Nanobody design against the molybdopterin synthase sulfur carrier subunit

The target is the molybdopterin synthase sulfur carrier subunit from Ogataea.

Target sequence: MVAVAIEYFGPAKTYTNGVAHERVELTEPATLNTLIQHVGRSYSSEFAQYIVSSCGVVVNEDYVETERIGIEFFGKNIALQSGDVVGIIPPVSSG

Starting nanobody, numbered sequentially rather than by an antibody scheme: QVQLAETGGGLVQPGGARTLSCAASESISSFIYMGWYRQAPGKPRELVAEIDMGDGAWYGDSLKGRFTISRDNAANTVNLQMNNLAPEDTALYYCNALRFLPKRVERYWGQGTQVTVSS

Predicted complex (target, then binder):
């Protein structure tokens, strides 16, 4: 098992019913892809799609580069290790 | 180095109100998110309120409309209005800010201000 933290900013918290951060345990192999799929199962597939299509994603404060054409390819080559912190950063409000 | 300074803490009666302010050493318009977290003894730190550059606001689940976050660009502060305070609101309240950089984000924390609600 790989234990990571995930943080949700701004409107992402609408999908999580106000949860701003949580610890997630992943079966190996743990990747950003398996994390986002876990999030989709925990909250909704619409949330997973929102992350992939609209959100900046960081691992330990660094932006990740990955395919954004679908949930099935998102973050497949980005391995996660225990203690990693993943941030979900949606677009800011337009006012 | 970005610095955040919280003010407005102190002792308050149950049912009372209090405004916390977070002053920043740089323009608050340079942060994509600013917000307030709190930590009570023996509990994990939790989100209280968060505001983005477009004045979108999000609140922790347990606060149920008692708290309001706002920005004051003239004073260069982000403020938390807390109403109808109860003993369970006793905590150390932290200001937080997040800024985009080209390949990363940076996150800044203040030292915190104590709010104590005594019965």
């Amino acid at each position: 098992m790989v234990a990571v933290a995930i943080e949700y900013f701004g409107p992402a918290k609408t999908y999580t019913n106000g949860v701003a951060h949580e610890r997630v345990e992943l079966t190996e192999p743990a990747t950003l892809n398996t994390l986002i799929q876990h999030v989709g199962r925990s909250y909704s597939s619409e949330f997973a799609q929102y992350i992939v299509s609209s959100c900046g994603v960081v691992v330990n404060e660094d932006y990740v580069e990955t395919e954004r054409i679908g949930i099935e390819f998102f973050g497949k080559n980005i391995a996660l290790q225990s203690g990693d912190v993943v941030g979900i950063i949606p677009p800011v409000s337009s006012g | 180095q970005v610095q955040l300074a919280e003010t407005g803490g102190g002792l308050v009666q149950p049912g009372g109100a209090r405004t916390l302010s977070c002053a920043a050493s740089e323009s608050i318009s340079s942060f994509i998110y600013m917000g307030w977290y709190r930590q009570a003894p023996g509990k994990p730190r939790e989100l209280v309120a968060e505001i983005d550059m477009g004045d979108g606001a999000w609140y922790g689940d347990s606060l149920k409309g008692r708290f309001t976050i706002s920005r004051d660009n003239a004073a260069n502060t982000v403020n938390l209005q807390m109403n109808n305070l109860a003993p369970e609101d006793t905590a150390l309240y932290y200001c937080n800010a997040l800024r985009f950089l080209p390949k990363r984000v940076e996150r800044y924390w203040g030292q915190g201000t104590q709010v104590t609600v005594s019965s």

All structures and changes in binding described here are predictions, not measurements.

1. Once D52L is introduced, the nanobody is predicted to be a weaker binder. The CDR2 aspartate lies against the target's V92 and S93, hydrogen bonding to the serine's side chain and backbone. Leucine cannot make those bonds and only grazes V92, so a larger, greasy residue seems a poor fit beside this polar loop.

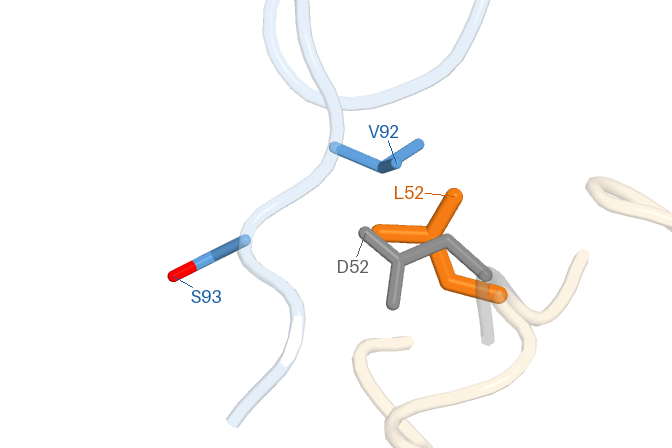
D52L beside the target's V92 and S93, with the old side chain gray, the new one orange and target residues blue. Dashes in these pictures mark polar contacts in a single prediction; a bond that most other predictions lack is treated as absent in the text.

2. Where W58Q is made, predicted affinity slips. The CDR2 tryptophan covers the target's G10, P11 and K13, and with glutamine the complex cannot be modelled reliably. A broad ring probably suits the exposed glycine and proline better than a flexible amide does.

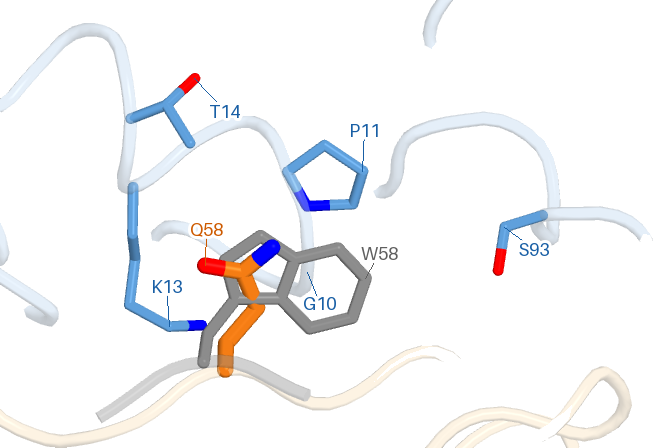
W58Q with the target's G10, P11, K13, T14 and S93.

3. According to the prediction, the G54L and V105Y variant binds worse than the baseline, still the starting design. In CDR2, L54 reaches the target's V92 and S94, while the binder's D52 stops packing on S93. In CDR3, Y105 keeps valine's backbone hydrogen bond to the target's E61 and its contacts with V58 and I89, but loses the packing against E61 and Y63. Added bulk at either site could be responsible.

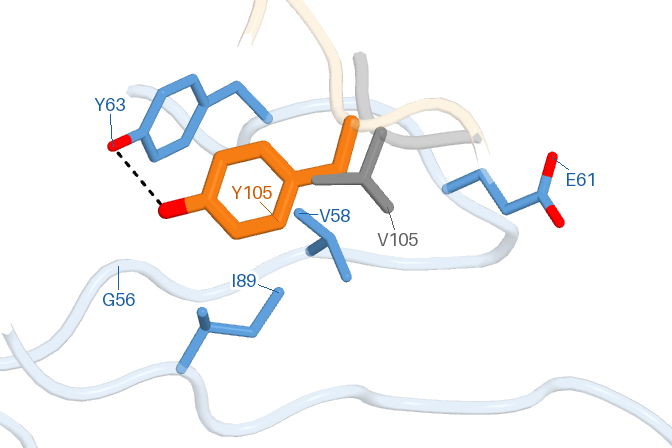
V105Y among the target's V58, E61, Y63 and I89.

4. With Y33S introduced, the nanobody becomes a far weaker binder in the prediction. This CDR1 tyrosine rests on the target's F9 and G10 and hydrogen bonds to the backbone of P90. Serine is too short to do both jobs, and no dependable binding mode emerges, which suggests the tyrosine is an anchor.

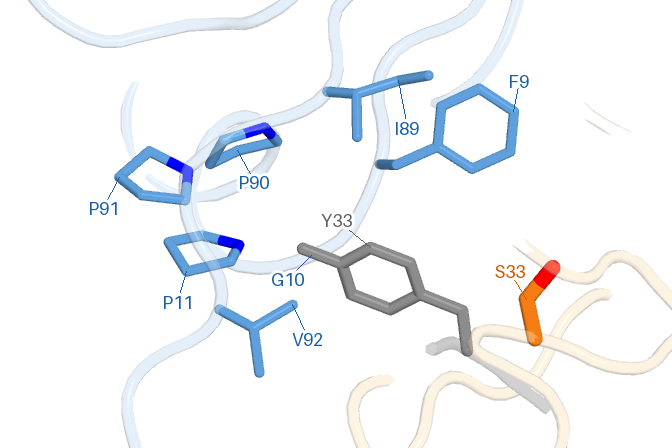
Y33S with the target's F9, G10, P90 and their neighbours.

5. Where E50P and G54Y are made together in CDR2, computed affinity falls steeply. The binder's E50 forms a salt bridge with the target's K13, hydrogen bonds to the G10 backbone and lies against F9, while its G54 only brushes S93 and G95. Proline removes the charge and may distort the strand, and tyrosine could crowd the target's tail. The variant's placement is too uncertain to separate these effects.

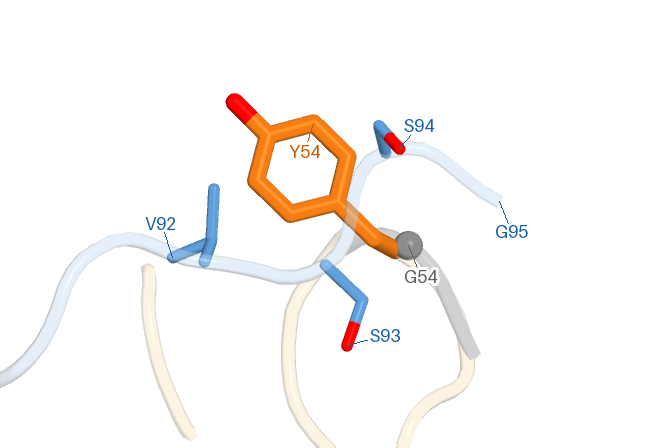
G54Y, laid onto the earlier design's pose, near the target's V92, S93, S94 and G95.

6. The variant combining Y33S, D52L, L101T and P102Q is predicted to bind much worse than the baseline, and it has no trustworthy pose. The first two swaps each hurt alone, removing the groups that bond to the target's P90 and S93. They could explain the whole loss, so we learn little about L101 and P102, CDR3 residues that skim the target's Y63.

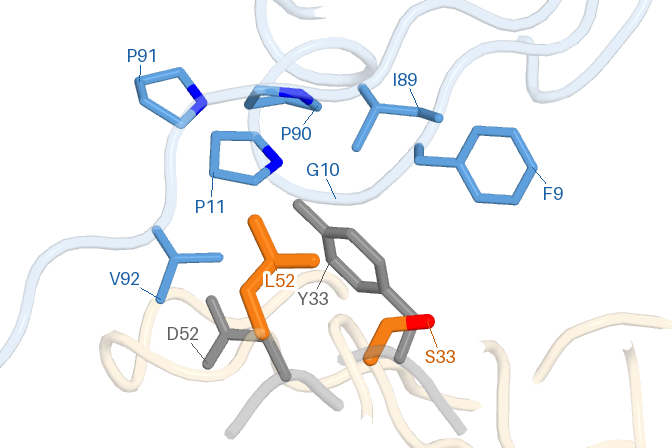
Y33S and D52L with the target's F9, G10, P90, V92 and nearby residues.

7. Once G54R and R104Y are introduced, the modelled binder is weaker. In CDR3, R104 forms salt bridges with the target's E61 and D62, whereas the neutral tyrosine hardly meets them. The new R54 reaches the target's V92, but the binder's D52 again loses its packing on S93, and V105 leaves I89. Lost charge pairing is a plausible cause, though the swaps are not separated.

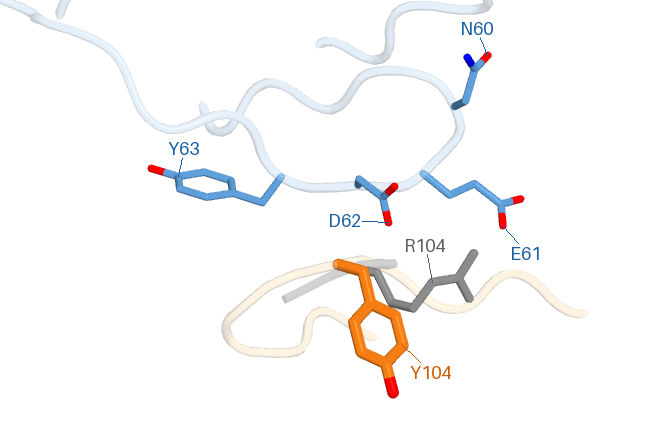
R104Y beside the target's N60, E61, D62 and Y63.

8. Where E50S and G56S are made, predicted affinity drops sharply, and the binder finds no convincing position. Its G56 only grazes the target's S93, while serine at 50 can neither pair with K13 nor match glutamate's reach toward G10. Together with round 5, this points to E50, although it changes alongside another residue both times.

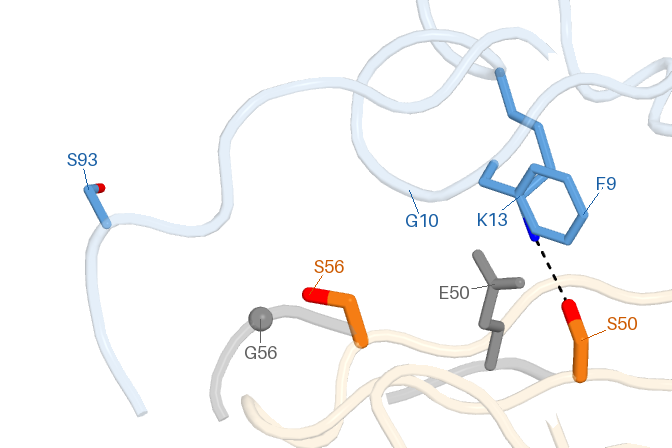
E50S and G56S with the target's F9, G10, K13 and S93.

9. According to the prediction, the D52S and F100Y variant binds about as well as the baseline, which stays unchanged. In CDR3, Y100 lies on the target's Y63 and I89 just as phenylalanine does. S52 gives up the aspartate's hold on V92 and S93, but the binder's Y33 gains contact with I89, M53 with V92, and W58 a hydrogen bond to the G10 backbone. These may compensate, or a small residue at 52 may simply be tolerable here.

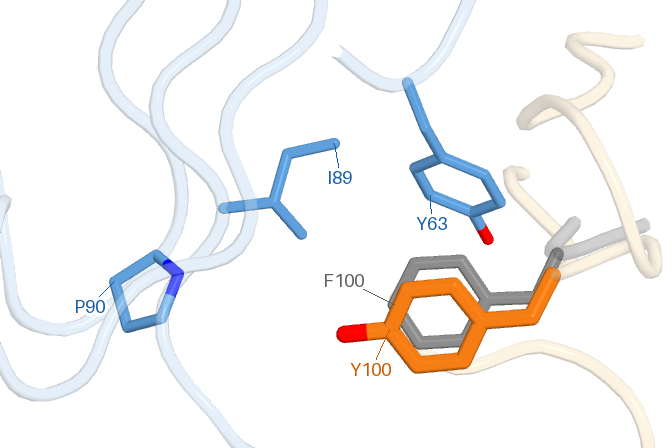
F100Y with the target's Y63, I89 and P90.

10. With D52H introduced, the nanobody is expected to bind more weakly. Histidine can hydrogen bond, yet it makes none of the aspartate's bonds to the target's S93 and scarcely touches V92. The binder's W58 gains a bond to the G10 backbone, while F100 loses Y63. As with leucine, size and shape look like the problem.

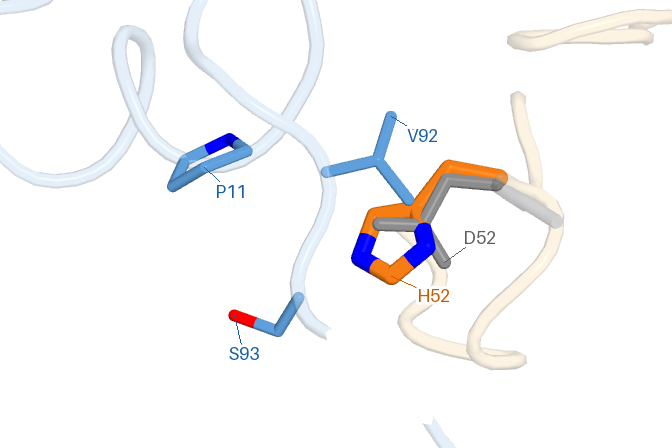
D52H near the target's P11, V92 and S93.

11. Where D55G and L101K are made, predicted affinity climbs, and this variant becomes the baseline. In CDR2, D55 has no stable contact, and glycine just brushes the target's S93. In CDR3, K101 hydrogen bonds through its backbone to the target's Y63, which leucine only skims. The binder's Y33 and L98 gain I89, and M53 gains V92 as I32 loosens from it. The loops may be settling better, or the added positive charge may suit the acidic patch near Y63, but neither swap can be credited alone.

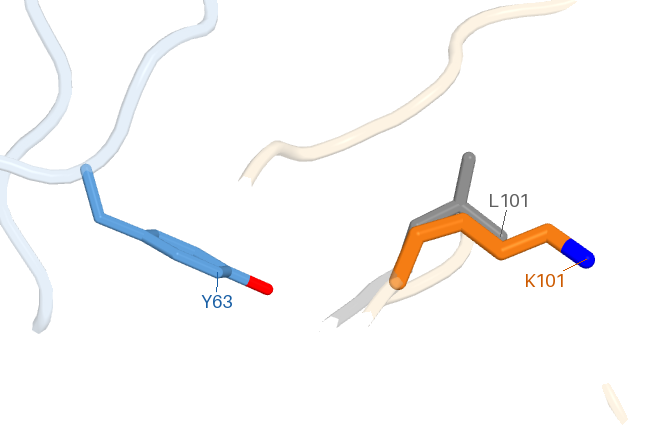
L101K beside the target's Y63.

12. The I32V variant is computed to bind worse than the new baseline. In CDR1, valine actually sits closer to the target's V92 than the isoleucine now does, and the binder's Y33 also gains V92. However, Y33 loses I89, and D52 stops packing on V92 and S93. The local gain apparently comes at the neighbours' expense.

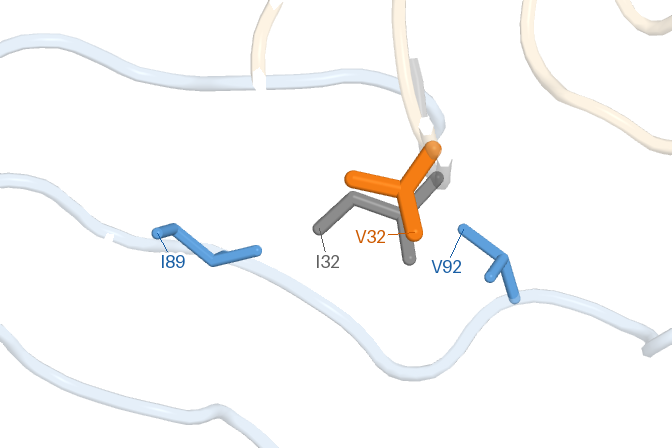
I32V with the target's I89 and V92.

13. Once F100A is introduced, the nanobody is predicted to be a much tighter binder, and the swap is carried forward. The phenylalanine lies on the target's Y63 and I89, whereas alanine barely reaches Y63. The binder's I32 regains V92, but Y33 and L98 lose I89, and K101 loses its bond to Y63. These contacts do not explain the gain. Perhaps an aromatic ring here strains CDR3, which would also fit tyrosine bringing no evident benefit.

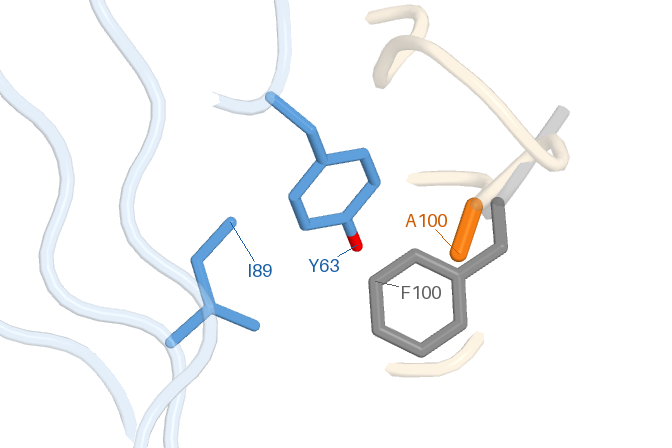
F100A with the target's Y63 and I89.

14. Where Y33R, G55I, Y59W and R104K are made together, modelled affinity falls a long way. The binder shifts, and its framework L47 leaves the target's K13 and A20. R33 still touches F9 and bonds to the Y8 backbone, but loses the P90 bond and brings positive charge near K13. K104 keeps its charge yet forms no salt bridge with E61 or D62. In CDR2, I55 gains the target's S93 and S94, and W59 gains G10 and K13, evidently not enough. Y33R is a likely culprit given round 4, though it is not isolated.

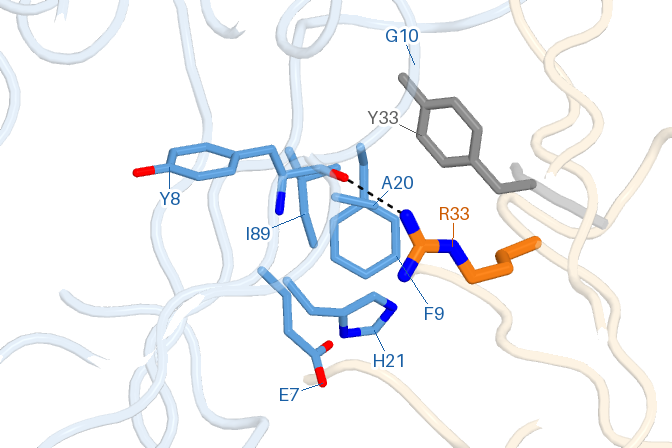
Y33R with the target's Y8, F9, G10 and surrounding residues.

15. According to the prediction, the D52S and L98G variant binds far worse than the baseline, with no reliable placement on the target. Glycine removes the CDR3 leucine that rests on the target's F9 and may loosen the loop. Since D52S is tolerated in round 9, suspicion falls on L98G, although the background differs and the lost bonds to S93 may matter more here.

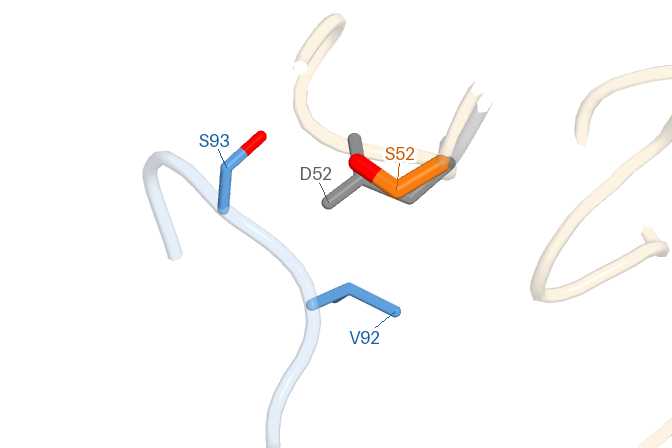
D52S, laid onto the earlier design's pose, beside the target's V92 and S93.

16. With I32Y and V105L introduced, the predicted binder is much weaker. Y32 still meets the target's V92, but the binder's D52 loses its packing on S93 and G56 its backbone bond to that serine. L105 keeps V58 and the backbone bond to E61 and gains I89, yet stops packing on E61 and Y63, much like tyrosine in round 3. Compact, beta-branched valine may fit this spot best, though I32Y could share the blame.

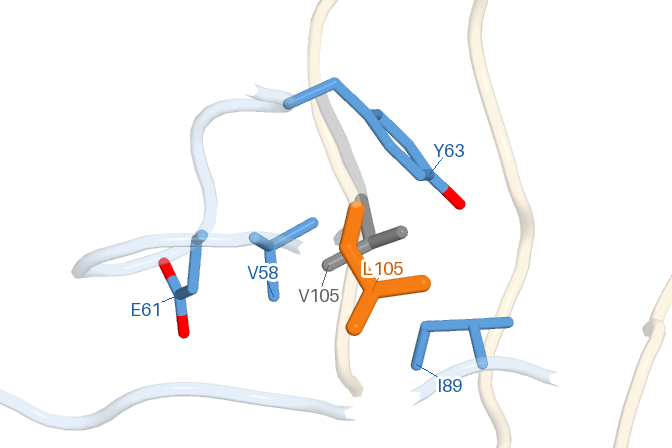
V105L among the target's V58, E61, Y63 and I89.

17. Where R107Q is made, computed affinity is essentially preserved, and the baseline stands. The CDR3 arginine forms a salt bridge with the target's E7 and leans on F9, while glutamine offers only a hydrogen bond to E7. The binder's framework Y37 and R45 pick up the target's A20 and H21, and E50 replaces W58 in packing on K13. The charge at 107 appears dispensable.

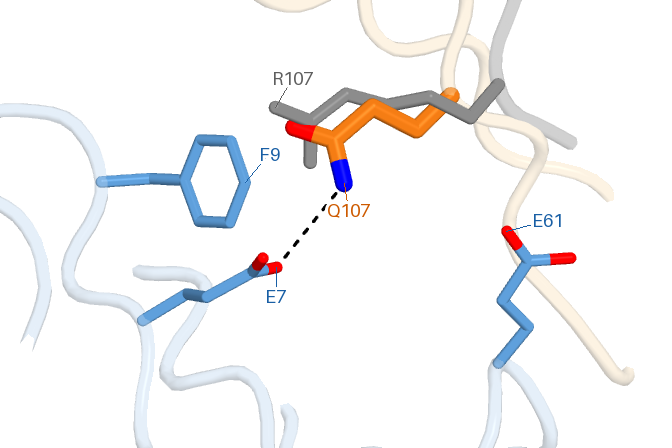
R107Q with the target's E7, F9 and E61.

18. The variant combining S29N, M53I, G56A and R107Q is predicted to bind better than the baseline, and replaces it. Position 29 in CDR1 makes no lasting contact before or after. I53 keeps methionine's contact with the target's V92, A56 gives up glycine's backbone bond to S93, and Q107 again bonds to E7. The binder's R45 gains a backbone bond to H21, E50 packs on K13, and L98 regains I89. Since R107Q alone is neutral, the gain probably involves the other swaps, perhaps through a stiffer CDR2, but the contacts single out none.

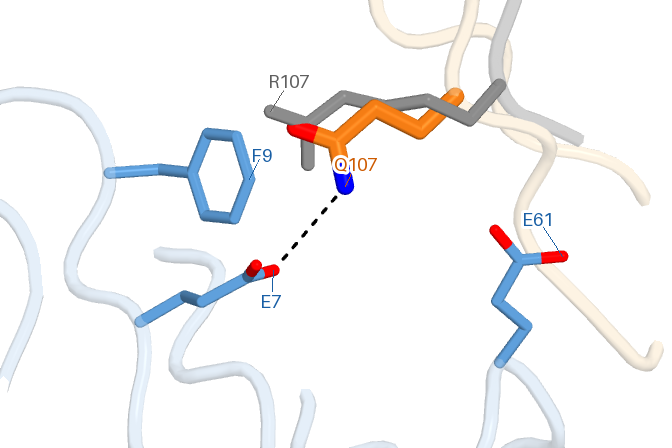
R107Q in the combined variant, with the target's E7, F9 and E61.

The best design overall comes from round 18 and carries S29N, M53I, D55G, G56A, F100A, L101K and R107Q. Its interface is modelled with confidence, and it is predicted to bind far better than the starting nanobody.

Final sequence: QVQLAETGGGLVQPGGARTLSCAASESINSFIYMGWYRQAPGKPRELVAEIDIGGAAWYGDSLKGRFTISRDNAANTVNLQMNNLAPEDTALYYCNALRAKPKRVEQYWGQGTQVTVSS

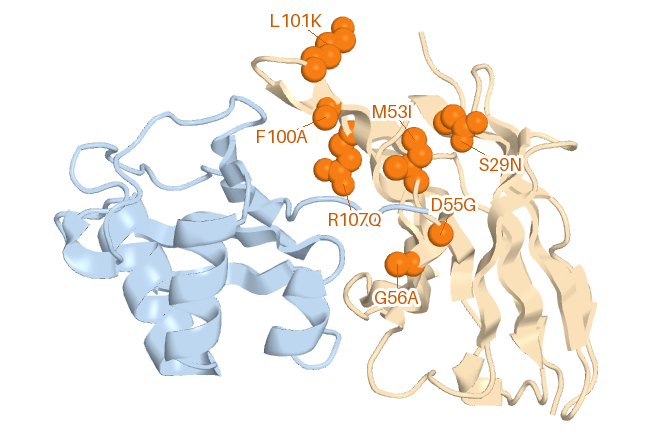
The final complex, with the target pale blue, the binder pale orange and side chains that differ from the start as orange spheres.

For this target, the predictions favor aromatic cover for the loop around F9, G10 and P11, supplied by the binder's Y33 and W58, with Y33 also bonding to the P90 backbone. They favor aspartate at binder position 52 against S93, and isoleucine at 32 beside V92. Mainly on the evidence of combined swaps, they also favor glutamate at 50 facing the target's K13, leucine at 98 on F9, arginine at 104 facing E61 and D62, and valine at 105 among V58, Y63 and I89, its backbone paired with E61.

Elsewhere, the predictions prefer alanine to phenylalanine at binder position 100, the largest gain traceable to one swap, and accept neutral glutamine at 107 opposite the target's E7. They argue against replacing Y33 or W58, removing the charges at 50 and 104, or adding bulk at 52, and less directly at 54 and 105. Variants that add contacts along the target's V92 to G95 tail often fare worse in the prediction when D52 loses its packing on S93.